Q: The target is a virion structural protein with this sequence: MTFSVSKYKEKAPQIEAVEFRDMADAGLLANFAKAESFNAHVPNGELTLFLTASRFITLSVSDVLIKNGEEVSVMKGEDFYKQYEPA

The starting binder is a nanobody with this sequence: QLQLVESGGGLVQAGGSLRLSCTASGSTYYMGWFRQGPGKEREFVASIIIRYDFIYYVDSVKGRFTISRDNAKNTLYLQMNSLKSEDTAVYYCAAKTDPRQIDYDHWGKGTRVTVSS

Here is the predicted structure of the unmutated complex.
């Protein structure tokens, strides 16, 4: 086997994401985030996910819930789709 | 720049009461109380989602501590009753201005509570 040099590129990180479209999906969103609990404010279209008692986030309808490994975050839908595309 | 100023700490006998205050210099979405006892990590105490008055307590203070607020003064209160020596800590006010952030992004300098036997 002769000596050779090859080019490699680092794999792009992948994220998982789900858009908050319907309050009926509150439980599924909570499961996706591995939240301990949630609180839904149906008239306002807002959902609070409690990862722990002290670590919680609130989503509005059309927001995108993002999971990158163990990290959970939220973006406005319009910002998310400018930066990300389906794999 | 959002600022949070705590007050109301002091020395109190076990079984006694104190009321802590935190005044915010601007609008917040979440406010909460954390505490750090001697040689311990900072821990969560209580929080409120301002828009909905949704209040959450850590189990160790339920029934003894009550969070409330005065919107006109931009002030959050922590009424602490039936105080125990393990409640001795520096109490910090914290806030979130973006509900999509998971971590609190603004912190006060703290107010000291000492509960004596």
């Amino acid at each position: 086997m002769t000596f050779s040099v090859s080019k490699y590129k680092e794999k792009a990180p992948q994220i998982e994401a789900v858009e908050f479209r319907d309050m009926a999906d509150a439980g599924l969103l909570a499961n996706f985030a591995k939240a301990e609990s949630f609180n839904a404010h149906v008239p306002n279209g807002e959902l609070t996910l409690f990862l722990t008692a002290s670590r919680f986030i609130t989503l509005s309808v059309s927001d995108v819930l993002i999971k990158n490994g163990e990290e959970v975050s939220v973006m406005k839908g319009e910002d998310f789709y400018k930066q990300y595309e389906p794999a | 720049q959002l600022q949070l100023v705590e007050s109301g700490g002091g020395l109190v006998q076990a079984g006694g009461s104190l009321r802590l205050s935190c005044t915010a210099s601007g609008s917040t979405y979440y406010m909460g109380w954390f505490r750090q006892g001697p040689g311990k990590e900072r821990e969560f105490v209580a929080s409120i989602i301002i828009r909905y008055d949704f209040i959450y307590y850590v189990d160790s203070v339920k029934g003894r501590f009550t969070i409330s607020r005065d919107n006109a003064k931009n002030t959050l209160y922590l009424q602490m009753n039936s105080l125990k020596s393990e409640d001795t800590a520096v109490y910090y006010c914290a806030a979130k201005t973006d509900p999509r952030q998971i971590d609190y992004d603004h912190w006060g300098k703290g107010t000291r509570v000492t509960v004596s036997s």

Where do they meet?

A: Mostly along the target's strands. With each chain numbered sequentially, rather than by an antibody scheme, the target offers hydrophobic F50, L51, F56 and I57, acidic E46 and D63, and basic R55 and K76. The binder's R51, R100 and D103 form salt bridges with target E46, D63 and R55 respectively, while its K96 and P99 hydrogen-bond to the target backbone at F56 and T58. All structures here, and all verdicts on whether a swap strengthens, weakens or maintains binding, are computed rather than measured.

Q: Call the best design so far the template, the basis for each new design and its comparison. What does Y30H+Y104H do to the starting binder?

A: It ranks about level, so the template stays. H30 still rests against target F56 but lacks the tyrosine's hydrogen bonds to T58, and binder S47 loses contact with F56. Position 104 remains at the fringe. Those bonds to T58 appear dispensable.

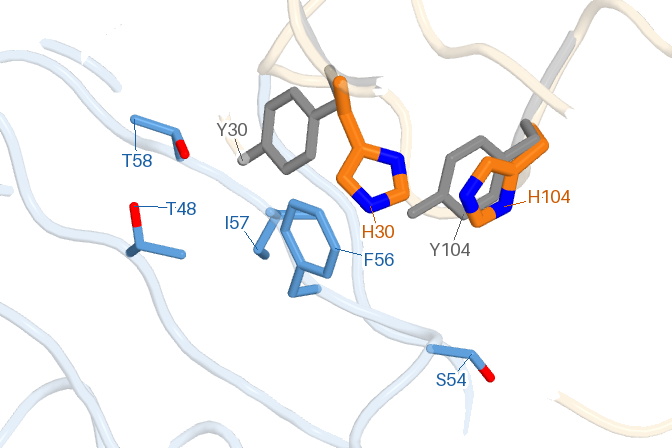
Y30H+Y104H near target S54, F56 and T58, with old side chains in gray, new ones in orange and target residues in blue. The close-ups each come from a single predicted structure, whose polar contacts are dashed; the discussion ignores those that don't recur across predictions.

Q: And Y30F+Y104K, at the same positions?

A: That design is a poorer predicted binder and is set aside. It has no reliable modelled placement on the target, so contacts cannot explain the drop or assign it to either swap.

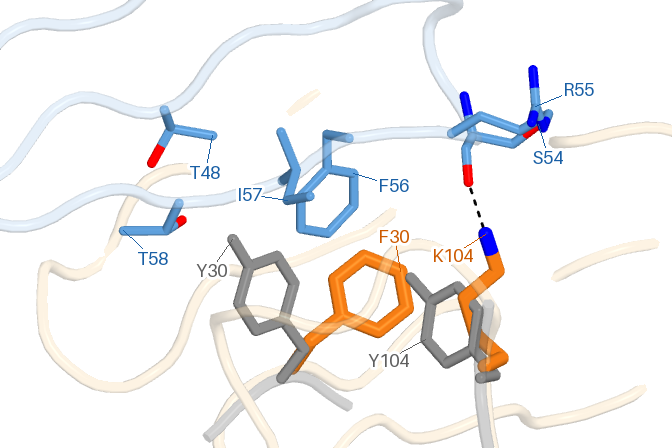
Y30F+Y104K beside target T48 and the stretch from S54 to T58.

Q: What about Y29N?

A: The prediction hardly moves, and Y29 stays. The tyrosine hydrogen-bonds to target E46 and lies against T58, whereas the shorter asparagine makes no lasting contact. Binder Y30 also loses its bonds to T58, though K96 gains contact with target F56. Y29 seems not to be essential.

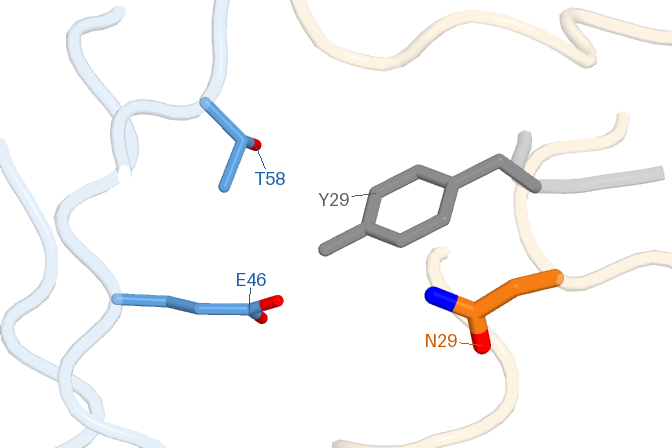
Y29N with target E46 and T58.

Q: How does Y52N fare?

A: It comes out even with the template, which is retained. Y52 lies against target H41, N44 and E46 and hydrogen-bonds to the latter two. Asparagine keeps only the H41 contact, suggesting that the tyrosine contributes less than its contacts imply.

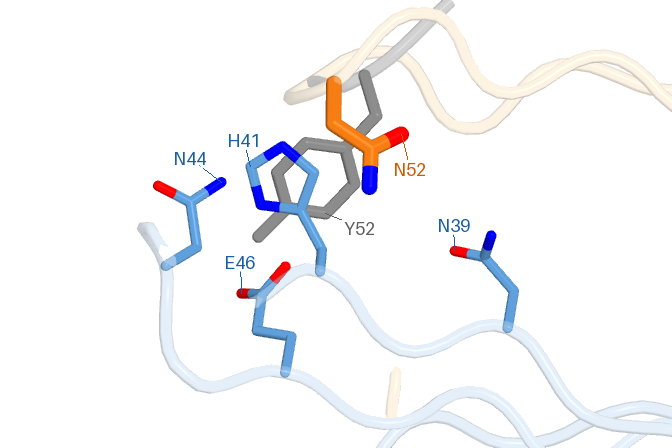
Y52N among target N39, H41, N44 and E46.

Q: What happens with F54I+P99K?

A: This design ranks higher and becomes the template. K99 keeps proline's backbone hydrogen bond to target T58, and its long, positive side chain lies along T58, forms a salt bridge with E46 and hydrogen-bonds to S60. Meanwhile I54 only grazes target N39 and H41, where phenylalanine sat against N39 and F50. The lysine is a plausible source of the gain, but the swaps are not separated.

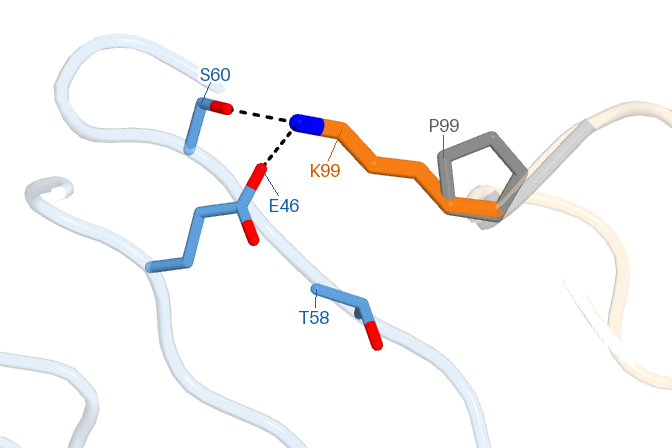
P99K with target E46, T58 and S60.

Q: And Y29W+R51K+Y104F?

A: Together they are expected to help, and all three carry forward. W29 gives up the hydrogen bond to target E46, while K51 preserves the salt bridge to it. F104 settles against target F56, which the tyrosine only brushed. Dropping a hydroxyl may suit that hydrophobic spot, though the credit belongs to the group.

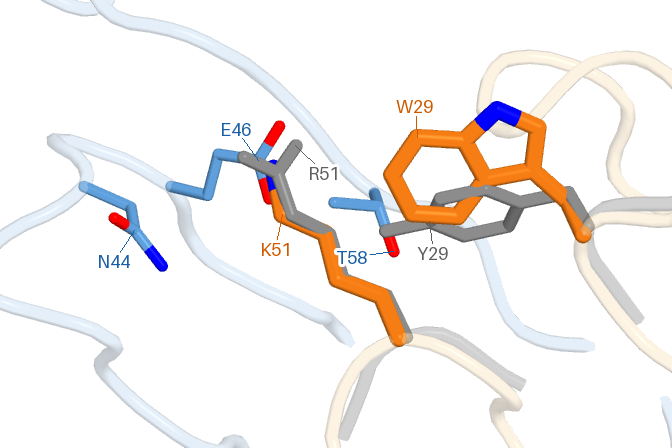
R51K and Y29W near target N44, E46 and T58.

Q: What does K96W do?

A: It is expected to hurt badly, so K96 stays. Lysine donates a hydrogen bond to the backbone of target F56, and tryptophan replaces this with nonpolar contact. Although binder I102 gains contacts with target I57 and V72, they apparently cannot offset the lost bond or the added bulk.

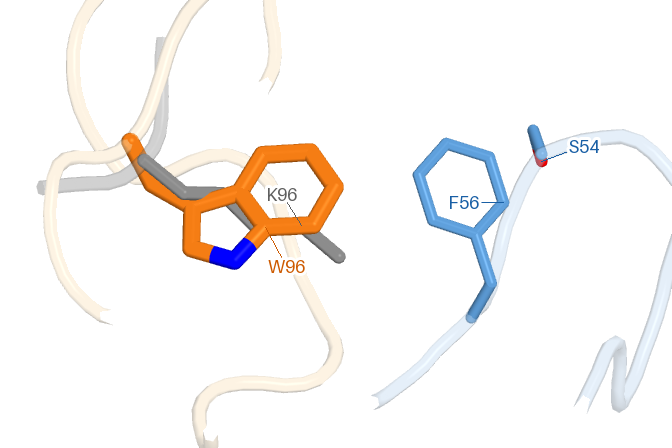
K96W beside target S54 and F56.

Q: How about K99I+I102W?

A: It ranks far lower and is dropped. No dependable bound arrangement emerges, so the new contacts are unknown. Isoleucine cannot reproduce K99's salt bridge to target E46, and tryptophan may be too large for I102's place against target L51 and R55, but both explanations are inferences.

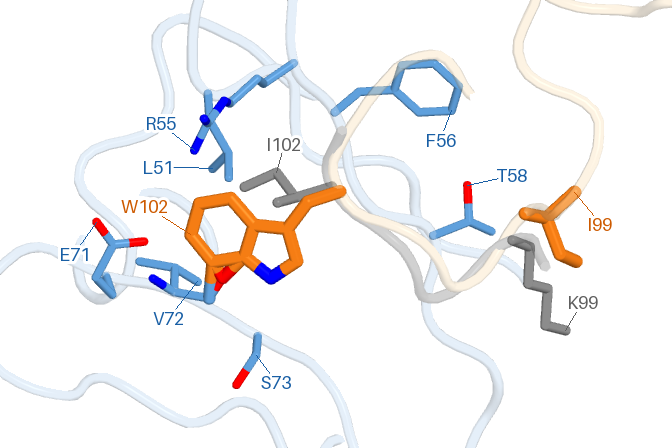
I102W and K99I with target residues including L51, R55, T58 and V72.

Q: Where does Y52K+Y56R+R100K land?

A: Far behind in the prediction, leaving the template unchanged. K52 forms a salt bridge with target E46, R56 forms one with E36, and K100 keeps the one with D63. However, binder K51 loses its own bridge to E46, and Y30 loses its bond to the target's T58 backbone. Neighboring lysines may compete for the same acid, though no single swap can be blamed.

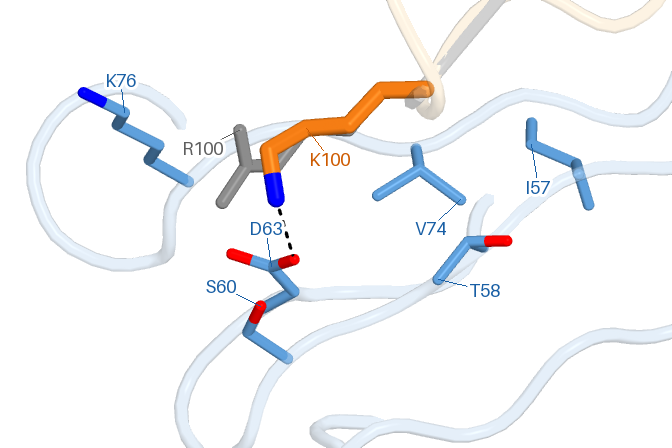
R100K with nearby target residues including D63, V74 and K76.

Q: What about I49M+Y56W+K99H?

A: This is a poorer predicted binder, and it is not kept. H99 holds the backbone bond to target T58 but loses lysine's links to E46 and S60. M49 leaves the target's F50 and F56, while W56 lies against both and hydrogen-bonds to the A53 backbone. The losses at 49 or 99 may outweigh what tryptophan adds.

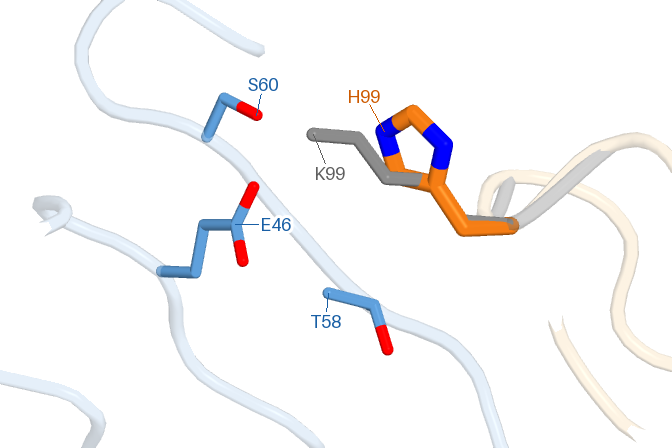
K99H with target E46, T58 and S60.

Q: And I102F alone?

A: It ranks lower, so isoleucine stays. Phenylalanine keeps the contacts with target L51 and R55 and extends to F56, I57 and V72. Elsewhere, binder F34 loses contact with target S54, and binder F104 with F56. The larger ring may gain its reach at the cost of the surrounding fit.

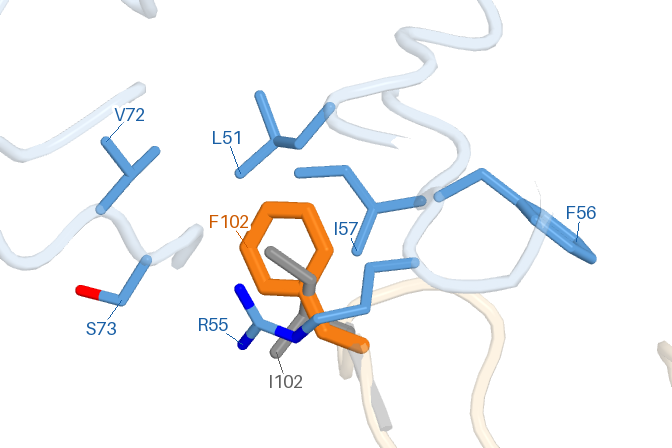
I102F among target L51, R55, F56, I57 and V72.

Q: What comes of S47W+I54H+I102Q?

A: Roughly a tie, and the template holds. New hydrogen bonds run from W47 to the target's A53 backbone, from H54 to N39, and from Q102 to R55 and the V72 backbone. Binder Y56 leaves target F50, and Y30 loses its bond to the T58 backbone. Polar groups must shed water to pair up, which may be why the added bonds bring no net gain.

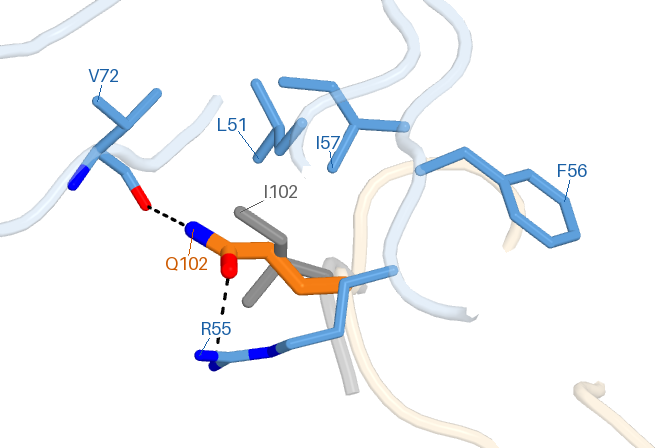
I102Q with target L51, R55, F56, I57 and V72.

Q: What does Y30V do?

A: It comes out ahead in the prediction and becomes the template. Valine still touches target F56 but gives up the hydrogen bonds to T58. Binder W29, K96 and K99 now press against target T58, F56 and E46 respectively, while binder F34, S47 and F104 lose contacts. A smaller residue here may let its neighbors seat more favorably.

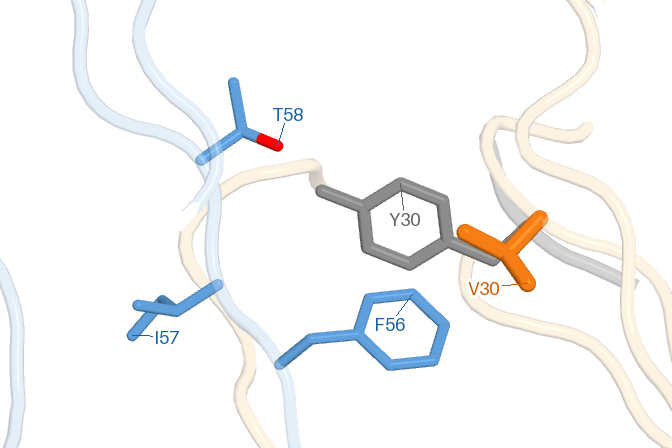
Y30V beside target F56, I57 and T58.

Q: And K51R, restoring the arginine?

A: It makes no appreciable difference to predicted binding, so K51 remains. Both side chains form the salt bridge with target E46, and either positive group seems to serve.

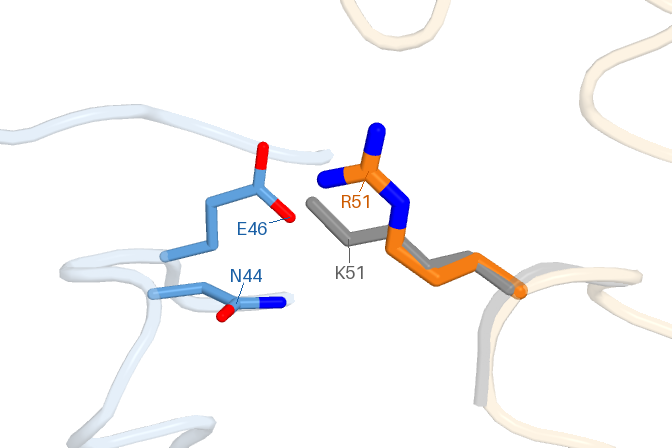
K51R near target N44 and E46.

Q: How does K51T+K99Y+I102F compare?

A: It is a much poorer predicted binder and is discarded. Neither T51 nor Y99 can form a salt bridge with target E46, although Y99 keeps the hydrogen bonds to T58 and S60. F102 again spreads toward target V72. Leaving E46 without a positive partner probably matters, but I102F is unfavorable alone and may share the blame.

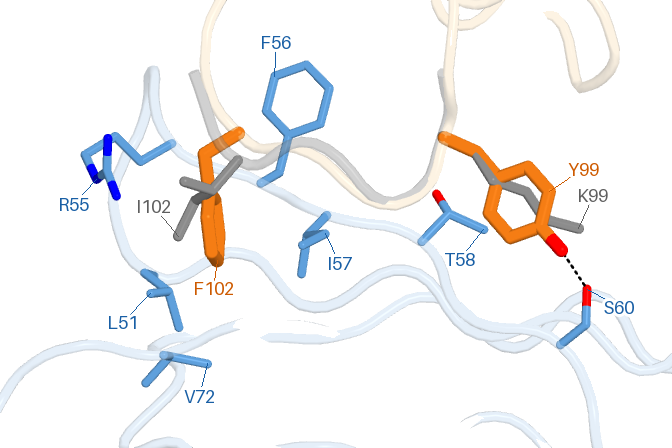
I102F and K99Y with target residues including L51, R55, T58, S60 and V72.

Q: What about Q101S?

A: The ranking is essentially unchanged, and so is the template. Both residues merely skim target F56 and I57, consistent with a side chain that contributes little to the interface.

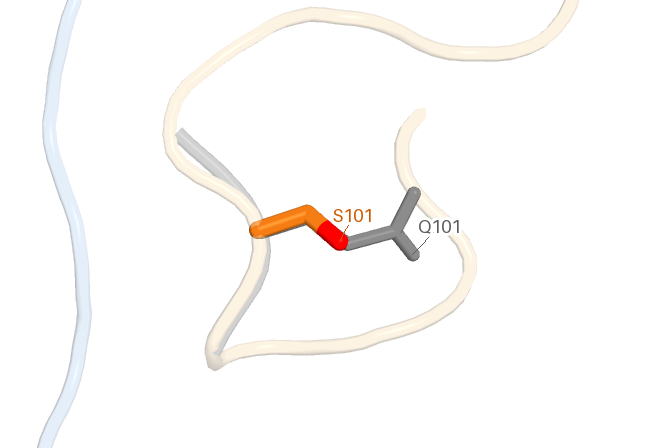
Q101S, with no target residue close enough to be drawn.

Q: And Y52D?

A: That swap is expected to hurt a great deal, so Y52 stays. Aspartate still touches target H41 and hydrogen-bonds to N44, but it puts a negative charge beside E46, where tyrosine offered a hydrogen bond. Since the similarly sized, neutral asparagine is tolerated in an earlier template, repulsion is a likelier cause than loss of the ring.

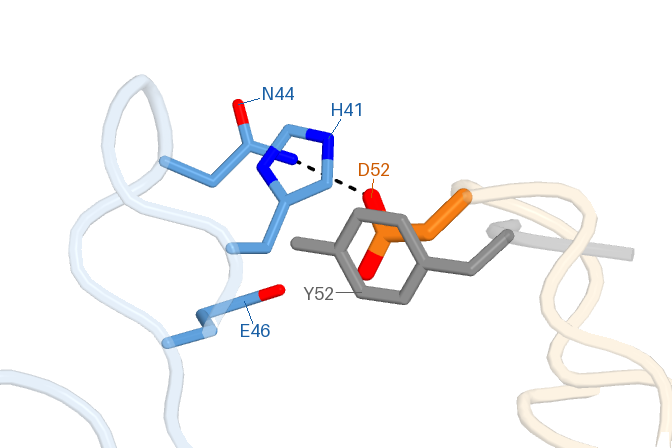
Y52D with target H41, N44 and E46.

Q: What happens with V30A?

A: It gives a better predicted binder, which takes over as the template. Alanine's methyl group still reaches target F56. Binder I102 gains a backbone-to-backbone hydrogen bond with F56, and binder F34 and I49 meet target S54 and F50 respectively. Less bulk seems to allow a closer approach to the target strand.

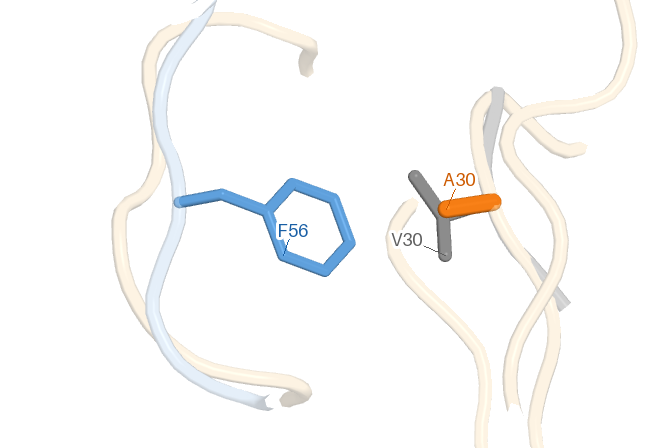
V30A beside target F56.

Q: And A30L?

A: It falls far behind in the prediction, and A30 stays. Leucine also touches target F56, but binder I102's backbone bond and K96's nonpolar contact with that residue disappear, as does I49's contact with target F50. Leucine may wedge the surfaces apart. Shape could matter alongside size, since tyrosine's larger but flat ring is accommodated in earlier templates.

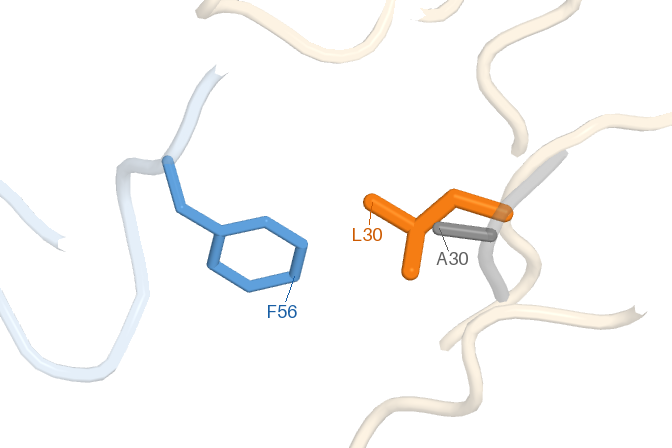
A30L beside target F56.

Q: Which design is best overall?

A: The one carrying Y29W+Y30A+R51K+F54I+P99K+Y104F, a far better predicted binder than the start, with a confidently modelled interface. Its sequence is: QLQLVESGGGLVQAGGSLRLSCTASGSTWAMGWFRQGPGKEREFVASIIIKYDIIYYVDSVKGRFTISRDNAKNTLYLQMNSLKSEDTAVYYCAAKTDKRQIDFDHWGKGTRVTVSS

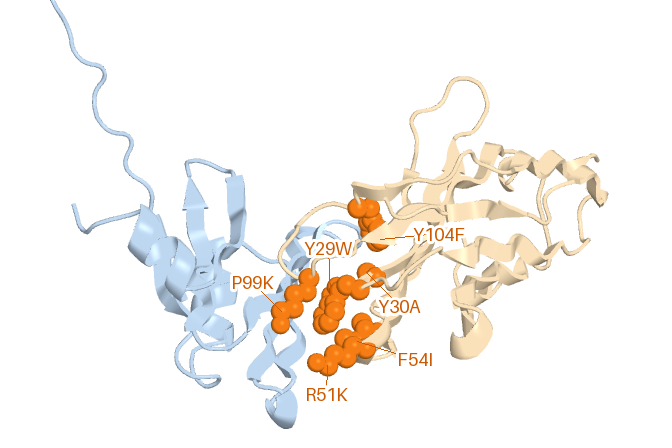
The whole final complex, with the target in pale blue, the binder in pale orange and side chains that differ from the start as orange spheres.

Q: So what does this target want from a binder?

A: The predictions favor a close fit along the target strand from F56 to T58. That means a small residue at binder position 30, with alanine the best tried, lysine at 96 to hydrogen-bond to the F56 backbone, and backbone pairing through 99 and 102. Isoleucine at 102 suits the surface formed by target L51, R55 and I57.

They also favor positive charge near target E46, supplied by lysine or arginine at 51 and lysine at 99, although the evidence for 99 comes only from combined swaps. In the best design, binder I49, Y56 and F104 cover the target's F50 and F56 patch, and R100 and D103 pair with target D63 and R55, but none of these is tested alone.

The things to avoid, by these predictions, are an acid at 52, leucine at 30, tryptophan at 96 and an aromatic ring at 102, along with combinations that strip salt bridges from E46. Positions 29 and 101 look more forgiving. Extra contacts from a larger side chain appear to be worth little when they disturb the fit around it.